# Side-chain substitutions in a minibinder against pyrimidine dimer DNA glycosylase

The target, pyrimidine dimer DNA glycosylase: MQTFLPSADPSISASLLDNKRLNKQILECYQILNVLSGKSKGNGWRNHPAVLMWKGYERGLWHYVQAMIHEARKRGIRTENNESNLNALKDQCWDSWGNSAPSFWNDNNKLMRVTTTHKASLFDKDPVYYAKFAYAKHSVYNSPCCSTCKYYWITHELKKEKLNAS

The starting binder, 84 residues long: GPPTKDEKEVDELLRILQAKYEKLKKVPDDKPSLNRAVAELLELYNQGFAAYRKTKSKRSKNKLENMMFFIEELMNVYFVKLQQ

Backbone model:
């Protein structure tokens, strides 16, 4: 589960993604919004870093997925079912969704680590399509948050701090 | 306090990188021009990265990070245009 950000700009990120990632991203954004809205069965994902990075910023994730849908439609990818599901969720939950951007959106170091680890992972998934991201593999900013992570998860540290404070 | 020798060297590099970056923002949209711009931006990124690894100054590291971020985002803009 991931919200890919090869760029800090969601529209540029959507344009950079291959068709497979773009289509899967729309579904995963719906899944994350379901969890954050309390509409998902079980609690297995509510503490996942990909969910926690958008907690309190659900309206930001909504705009992110709209950029993905806009690009997918330009490419002729069918999005009608996912759009219907997202619109139904928005109609029920918009007032409960927050719009407070996490601080990393204003921290270029953290943004560089997010975008660089995402580019490096995309290169690993499809080295031909993402050949332009090869440089990210050797960047100092290709620094995941743990030995088992492929990504920089700023929320991983915050999750640990919240659990320890209780 | 006044900048160290190391910090002065990084500040001079940043001045050069910034000037080249500003010129590269104004390239024509044809594919040869965009490909040259991306190659030049990647070279600027690599120069910033080498300086980042070398400097011991946290202040210089922060300045280099900001420049590298803007260079990378401009590369992203041109990657998108090249896909068109």
């Amino acid at each position: 589960m991931q919200t890919f950000l090869p760029s800090a700009d969601p529209s540029i990120s959507a344009s950079l993604l291959d068709n497979k990632r773009l289509n899967k991203q729309i579904l995963e954004c719906y899944q994350i919004l379901n969890v954050l809205s309390g509409k998902s069965k079980g609690n297995g994902w509510r503490n996942h870093p990909a969910v926690l990075m958008w907690k309190g910023y659900e309206r930001g994730l909504w705009h992110y997925v709209q950029a993905m849908i806009h690009e997918a439609r330009k490419r002729g990818i069918r999005t009608e079912n996912n759009e219907s599901n997202l619109n139904a969720l928005k109609d029920q939950c918009w007032d409960s969704w927050g719009n407070s951007a996490p601080s990393f959106w204003n921290d270029n170091n953290k943004l560089m680590r997010v975008t660089t680890t995402h580019k490096a992972s995309l290169f690993d998934k499809d080295p031909v399509y993402y050949a332009k991201f090869a440089y990210a593999k050797h960047s100092v900013y290709n620094s995941p948050c743990c030995s088992t992570c492929k990504y920089y998860w700023i929320t991983h540290e915050l999750k640990k701090e919240k659990l320890n404070a209780s | 306090g006044p900048p160290t020798k190391d910090e002065k060297e990084v500040d001079e590099l940043l001045r050069i990188l910034q000037a080249k970056y500003e010129k590269l923002k104004k390239v024509p949209d044809d594919k040869p021009s965009l490909n040259r711009a991306v190659a030049e931006l990647l070279e600027l990124y690599n120069q910033g990265f080498a300086a980042y690894r070398k400097t011991k100054s946290k202040r210089s590291k922060n300045k280099l990070e900001n420049m590298m971020f803007f260079i990378e985002e401009l590369m992203n803009v041109y990657f998108v245009k090249l896909q068109q």

The site brought together three stretches of the target: P6 to L16, the helix from N108 to K119, and K132 to Y141. The binder faced them with its second and third helices. Every structure and outcome we discuss was computed, and none was measured in an assay.

## M68Y

We began on the binder's third helix, where M68 lay against the target's Y141. With tyrosine there, the design underperformed the starting binder in silico by a wide margin. It could not be placed reliably on the target, perhaps because a rigid ring would not fit where flexible methionine had.

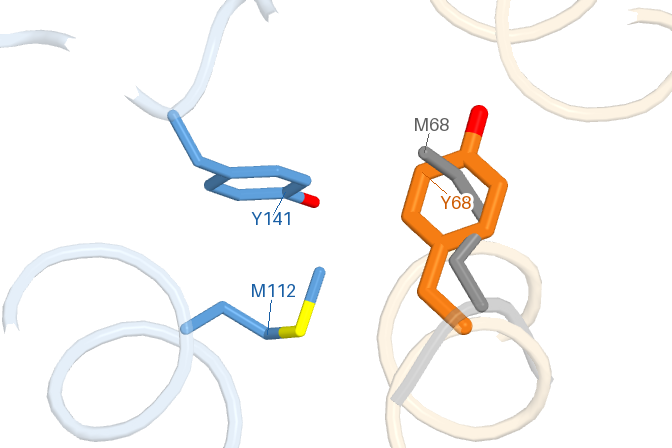
M68Y overlaid on the earlier pose near M112 and Y141, with the old side chain gray, the new one orange and target residues blue. In every panel, a dashed line is a polar contact in that particular model; the description keeps to bonds found in a majority of the models.

## E40I

Binder residue E40, on the second helix, had no lasting contact with the target. Isoleucine brought a large predicted loss and left the binding pose uncertain. The contacts offered no explanation.

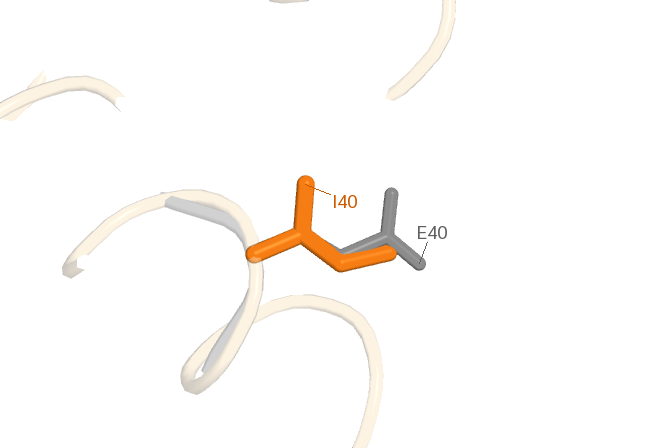
E40I overlaid on the earlier pose, with no target residue close enough to draw.

## E73R

On the third helix, the binder's E73 hydrogen-bonded to the target's S7 and the backbone of A8. Arginine was predicted to destabilize the complex severely, and no dependable pose emerged. A long, positively charged side chain may have been unwelcome beside this loop.

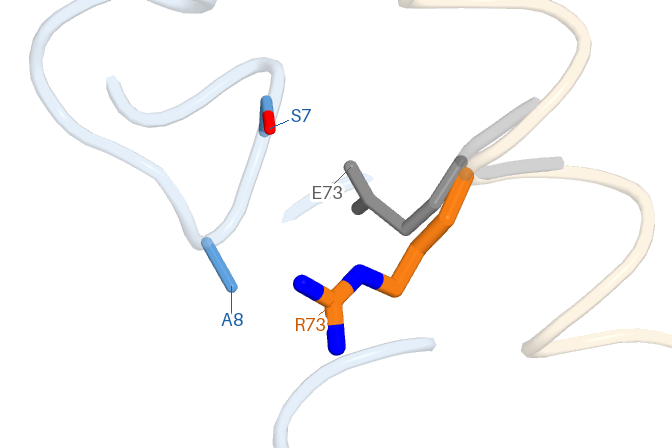
E73R beside target residues S7 and A8.

## N76D

One turn along, binder N76 touched the target's L16 and hydrogen-bonded to K119 and the backbone of P6. With aspartate, predicted affinity increased, and this became the working design.

D76 gave up the P6 bond, stayed against L16 and formed a salt bridge with K119. Adding a negative charge beside the lysine, with almost no change in size, probably supplied the gain. Elsewhere, binder Y45 reached target M112, and binder E72 bonded to T116.

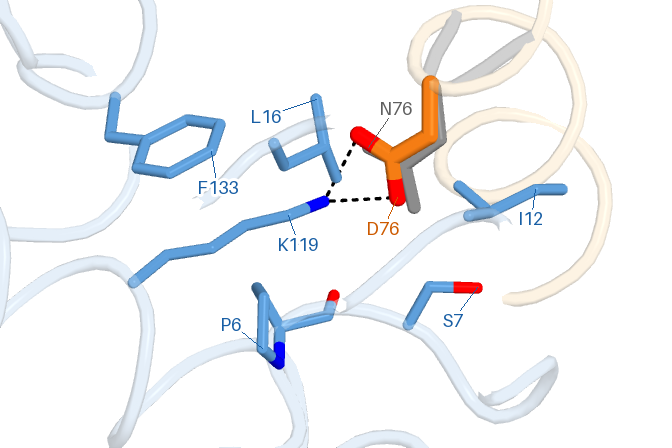
N76D among target residues including P6, L16 and K119.

## E72W

The binder's E72 sat mid-interface, hydrogen-bonding to target T116 and Y135 and forming a salt bridge with K119. With tryptophan, the modelled interaction got far weaker than in the working design. No trustworthy pose remained, which suggested that the bulky ring could neither fit this polar spot nor satisfy its hydrogen bonds.

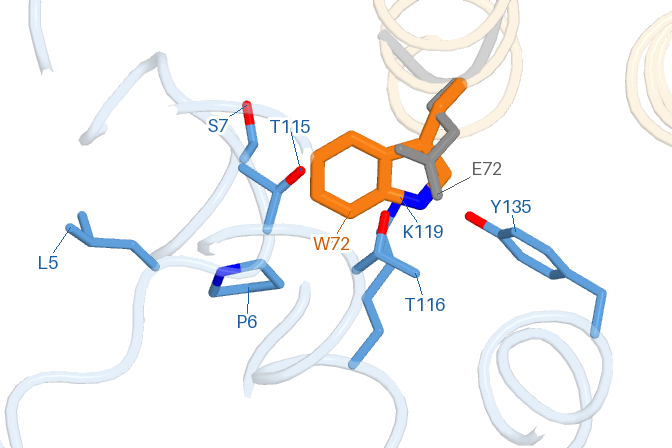
E72W overlaid on the earlier pose near target T115, T116, K119 and Y135.

## F69K

Binder F69, also on the third helix, nestled against the target's A8, N108, L111 and M112. The lysine design underperformed in silico. Of those partners, K69 kept only N108, so a charged side chain was probably a poor cover for this largely nonpolar patch.

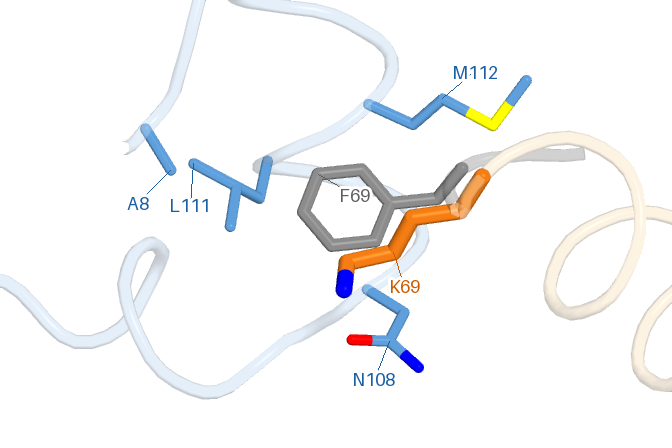
F69K with target residues A8, N108, L111 and M112.

## L42I

From the second helix, binder L42 leaned on the target's Y135. Isoleucine left predicted affinity about the same. I42 only grazed the tyrosine, suggesting that a snug fit here mattered little, and we kept leucine.

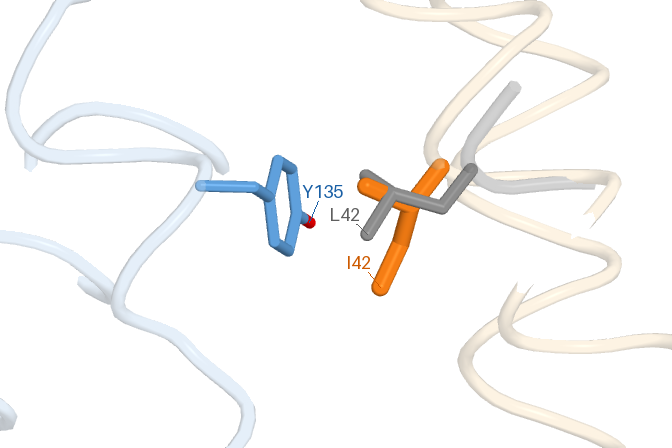
L42I next to the target's Y135.

## D76E

We returned to binder D76, which touched target L16 and paired with K119. Lengthening it to glutamate produced a large predicted loss, with no well-defined pose. Since the charge was unchanged, the extra methylene was the likely problem: this position seemed to need a short side chain.

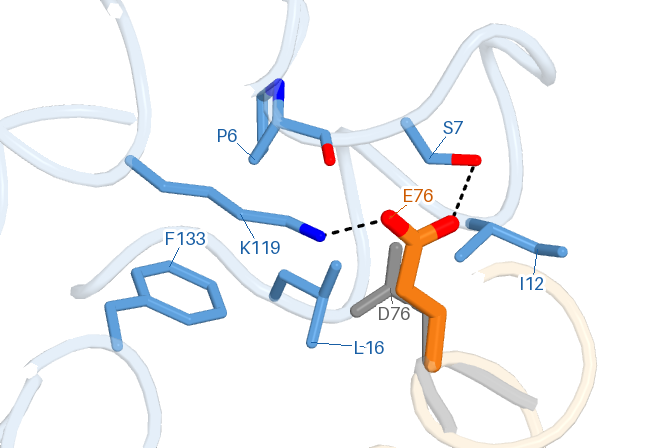
D76E among target residues including L16 and K119.

## E72Q

Binder E72 still bonded to the target's T116 and Y135 and paired with K119. The glutamine design outperformed the working design in silico and took its place, carrying N76D/E72Q forward.

Q72 hydrogen-bonded to T115 and Y135 and rested against K119 without a salt bridge. Binder F49 also gained target H138, and binder F79 gained L16. With D76 already serving the lysine, a second acid may have been redundant, whereas a neutral amide could keep hydrogen-bonding at a lower cost of burial.

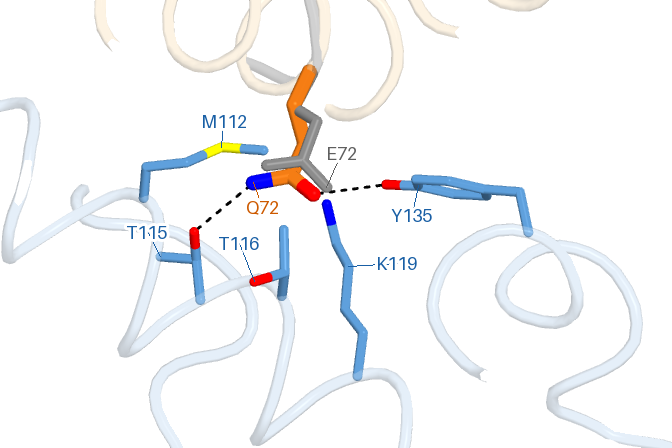
E72Q with target residues including T115, T116, K119 and Y135.

## F69L

Binder F69 again covered target A8, N108, L111 and M112. Leucine gave neither a predicted gain nor a loss. It let go of A8 but held the rest, so an aromatic ring appeared unnecessary as long as the side chain was hydrophobic. Phenylalanine stayed.

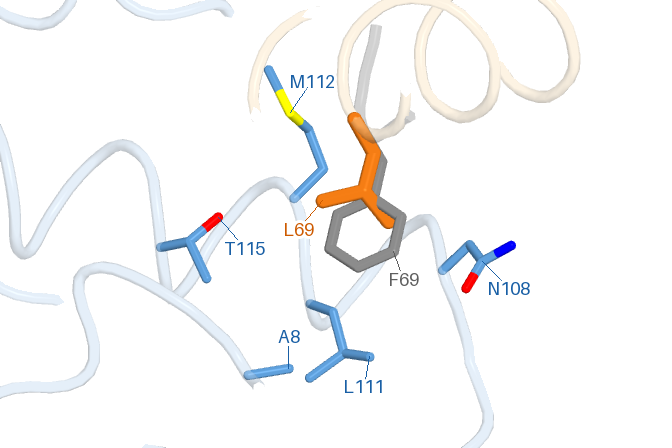
F69L near target residues including N108, L111 and M112.

## L42I, with Q72 present

Binder L42, still against target Y135, was changed to isoleucine in the updated working design. The modelled interaction was about as strong as before. This time I42 sat fully against Y135, so either isomer seemed adequate, and the substitution was not kept.

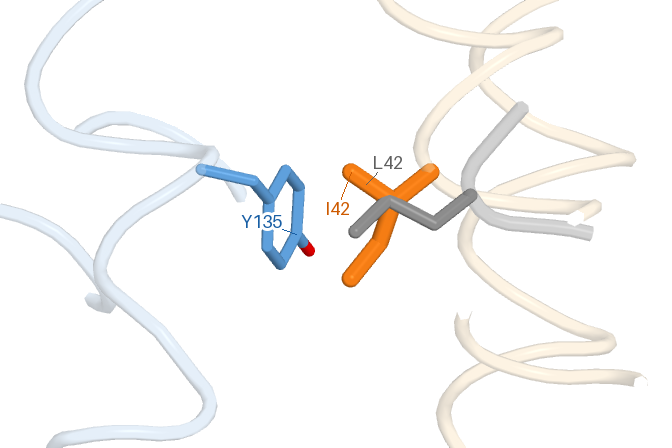
L42I beside the target's Y135.

## Y45F

On the second helix, binder Y45 lay against the target's M112 and Y135. Removing its hydroxyl left predicted affinity essentially level. F45 kept the same partners, which implied that the ring did the work. The working design retained tyrosine.

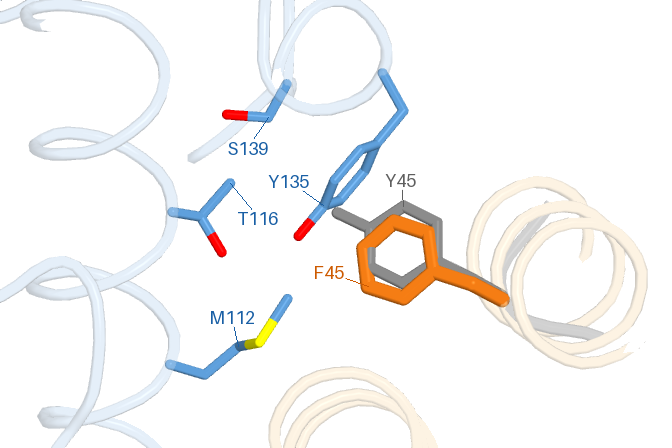
Y45F with target residues M112, T116, Y135 and S139.

## F69Y

Next, a hydroxyl was added to binder F69, the ring over target A8, N108, L111 and M112. The design matched the working design in silico and was set aside. Like leucine, tyrosine lost A8 and kept the others, apparently offering enough nonpolar surface where lysine had not.

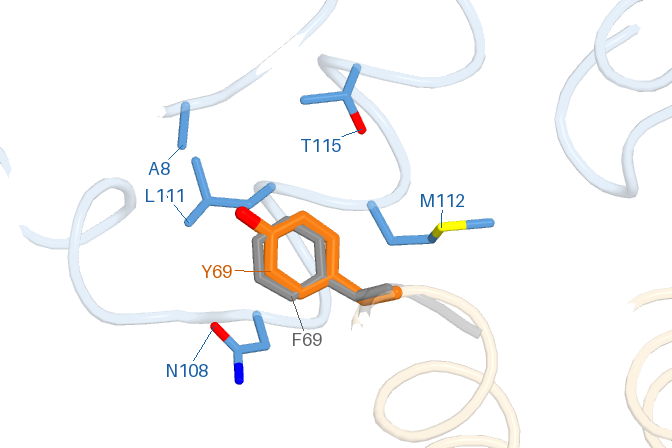
F69Y near target residues including N108, L111 and M112.

## E65Y

Earlier in the third helix, binder E65 hydrogen-bonded to the target's N109 and Y141. Tyrosine was predicted neither to stabilize nor to destabilize the complex. Y65 lost those bonds and lay against N109 and M112, so new packing may have offset them. Glutamate remained.

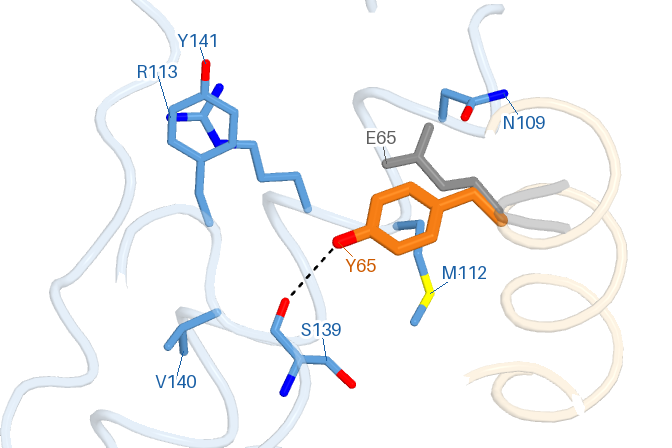
E65Y with target residues including N109, M112 and Y141.

## A50K

Binder A50, on the second helix, made no persistent contact with the target. With lysine, predicted affinity hardly moved. K50 found no steady partner either, as we might expect outside the interface, and alanine was kept.

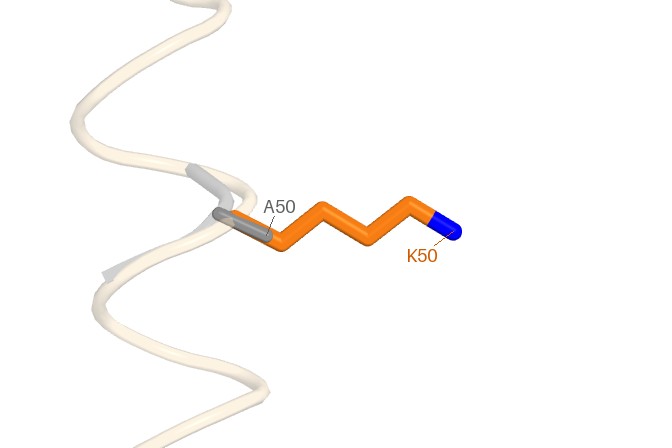
A50K, with no target residue near enough to show.

## E73F

Binder E73 still hydrogen-bonded to target S7 and the A8 backbone. The phenylalanine design performed on a par with the working design in silico and was not adopted. F73 traded those bonds for contact with D9 and I12. The bonds therefore looked replaceable, and arginine's earlier loss more plausibly reflected its charge or reach.

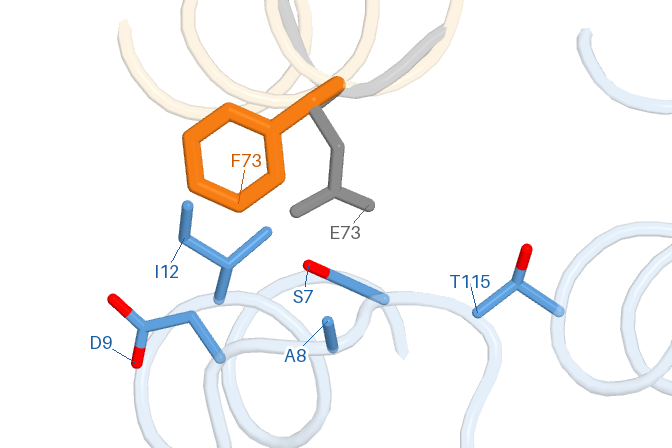
E73F with target residues including S7, A8, D9 and I12.

## L42M

Methionine then replaced binder L42, the neighbor of target Y135. The modelled interaction held steady. M42 also touched Y135, reinforcing the impression that various medium-sized hydrophobic side chains would serve. Leucine stayed in place.

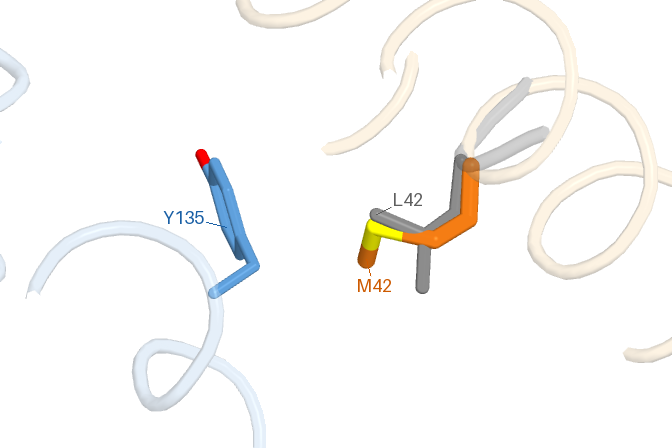
L42M alongside the target's Y135.

## F79A

Near the end of the third helix, binder F79 contacted the target's L16, K132 and F133. Cutting it back to alanine made little difference to predicted affinity. A79 merely brushed L16 and K132, while binder V80 picked up target I12. The ring apparently contributed less than its contacts suggested, but the working design kept it.

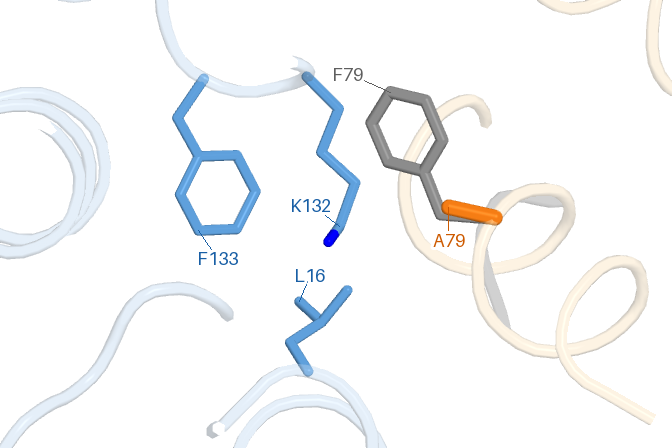
F79A with target residues L16, K132 and F133.

## The resulting design

The best design overall was N76D/E72Q. It far outperformed the starting binder in silico, and its interface was predicted with confidence.

Its sequence: GPPTKDEKEVDELLRILQAKYEKLKKVPDDKPSLNRAVAELLELYNQGFAAYRKTKSKRSKNKLENMMFFIQELMDVYFVKLQQ

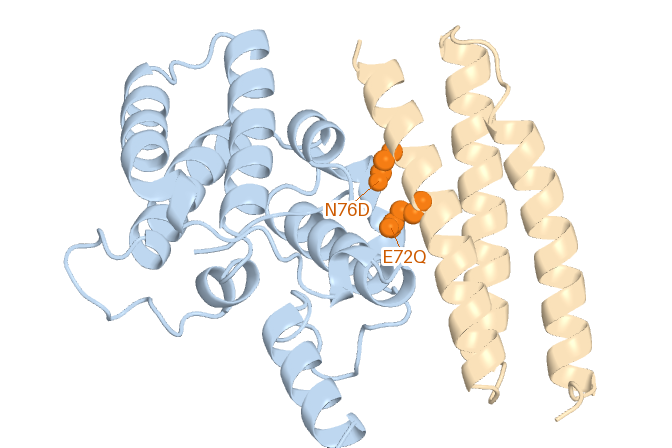
The final complex, with the target pale blue, the binder pale orange and the side chains that differ from the start shown as orange spheres.

## What this target wants from a binder

The predictions favored a polar center on the binder's third helix. Position 76 did best with a short acid to pair with the target's K119. Position 72, tested with that acid in place, did best with a neutral amide bonding to target T115 and Y135.

Around that center, they favored a sizable hydrophobic side chain at binder position 69, over target L111 and M112, and methionine rather than tyrosine at 68. On the second helix, either ring tried at 45 and any of the aliphatic side chains tried at 42 served against target Y135. Binder positions 50, 65, 73 and 79 each tolerated a very different residue, though with no predicted gain.

The substitutions to avoid, by these predictions, were bulky rings at 68 and 72, positive charges at 69 and 73, the longer acid at 76 and, for reasons the contacts did not reveal, isoleucine at 40.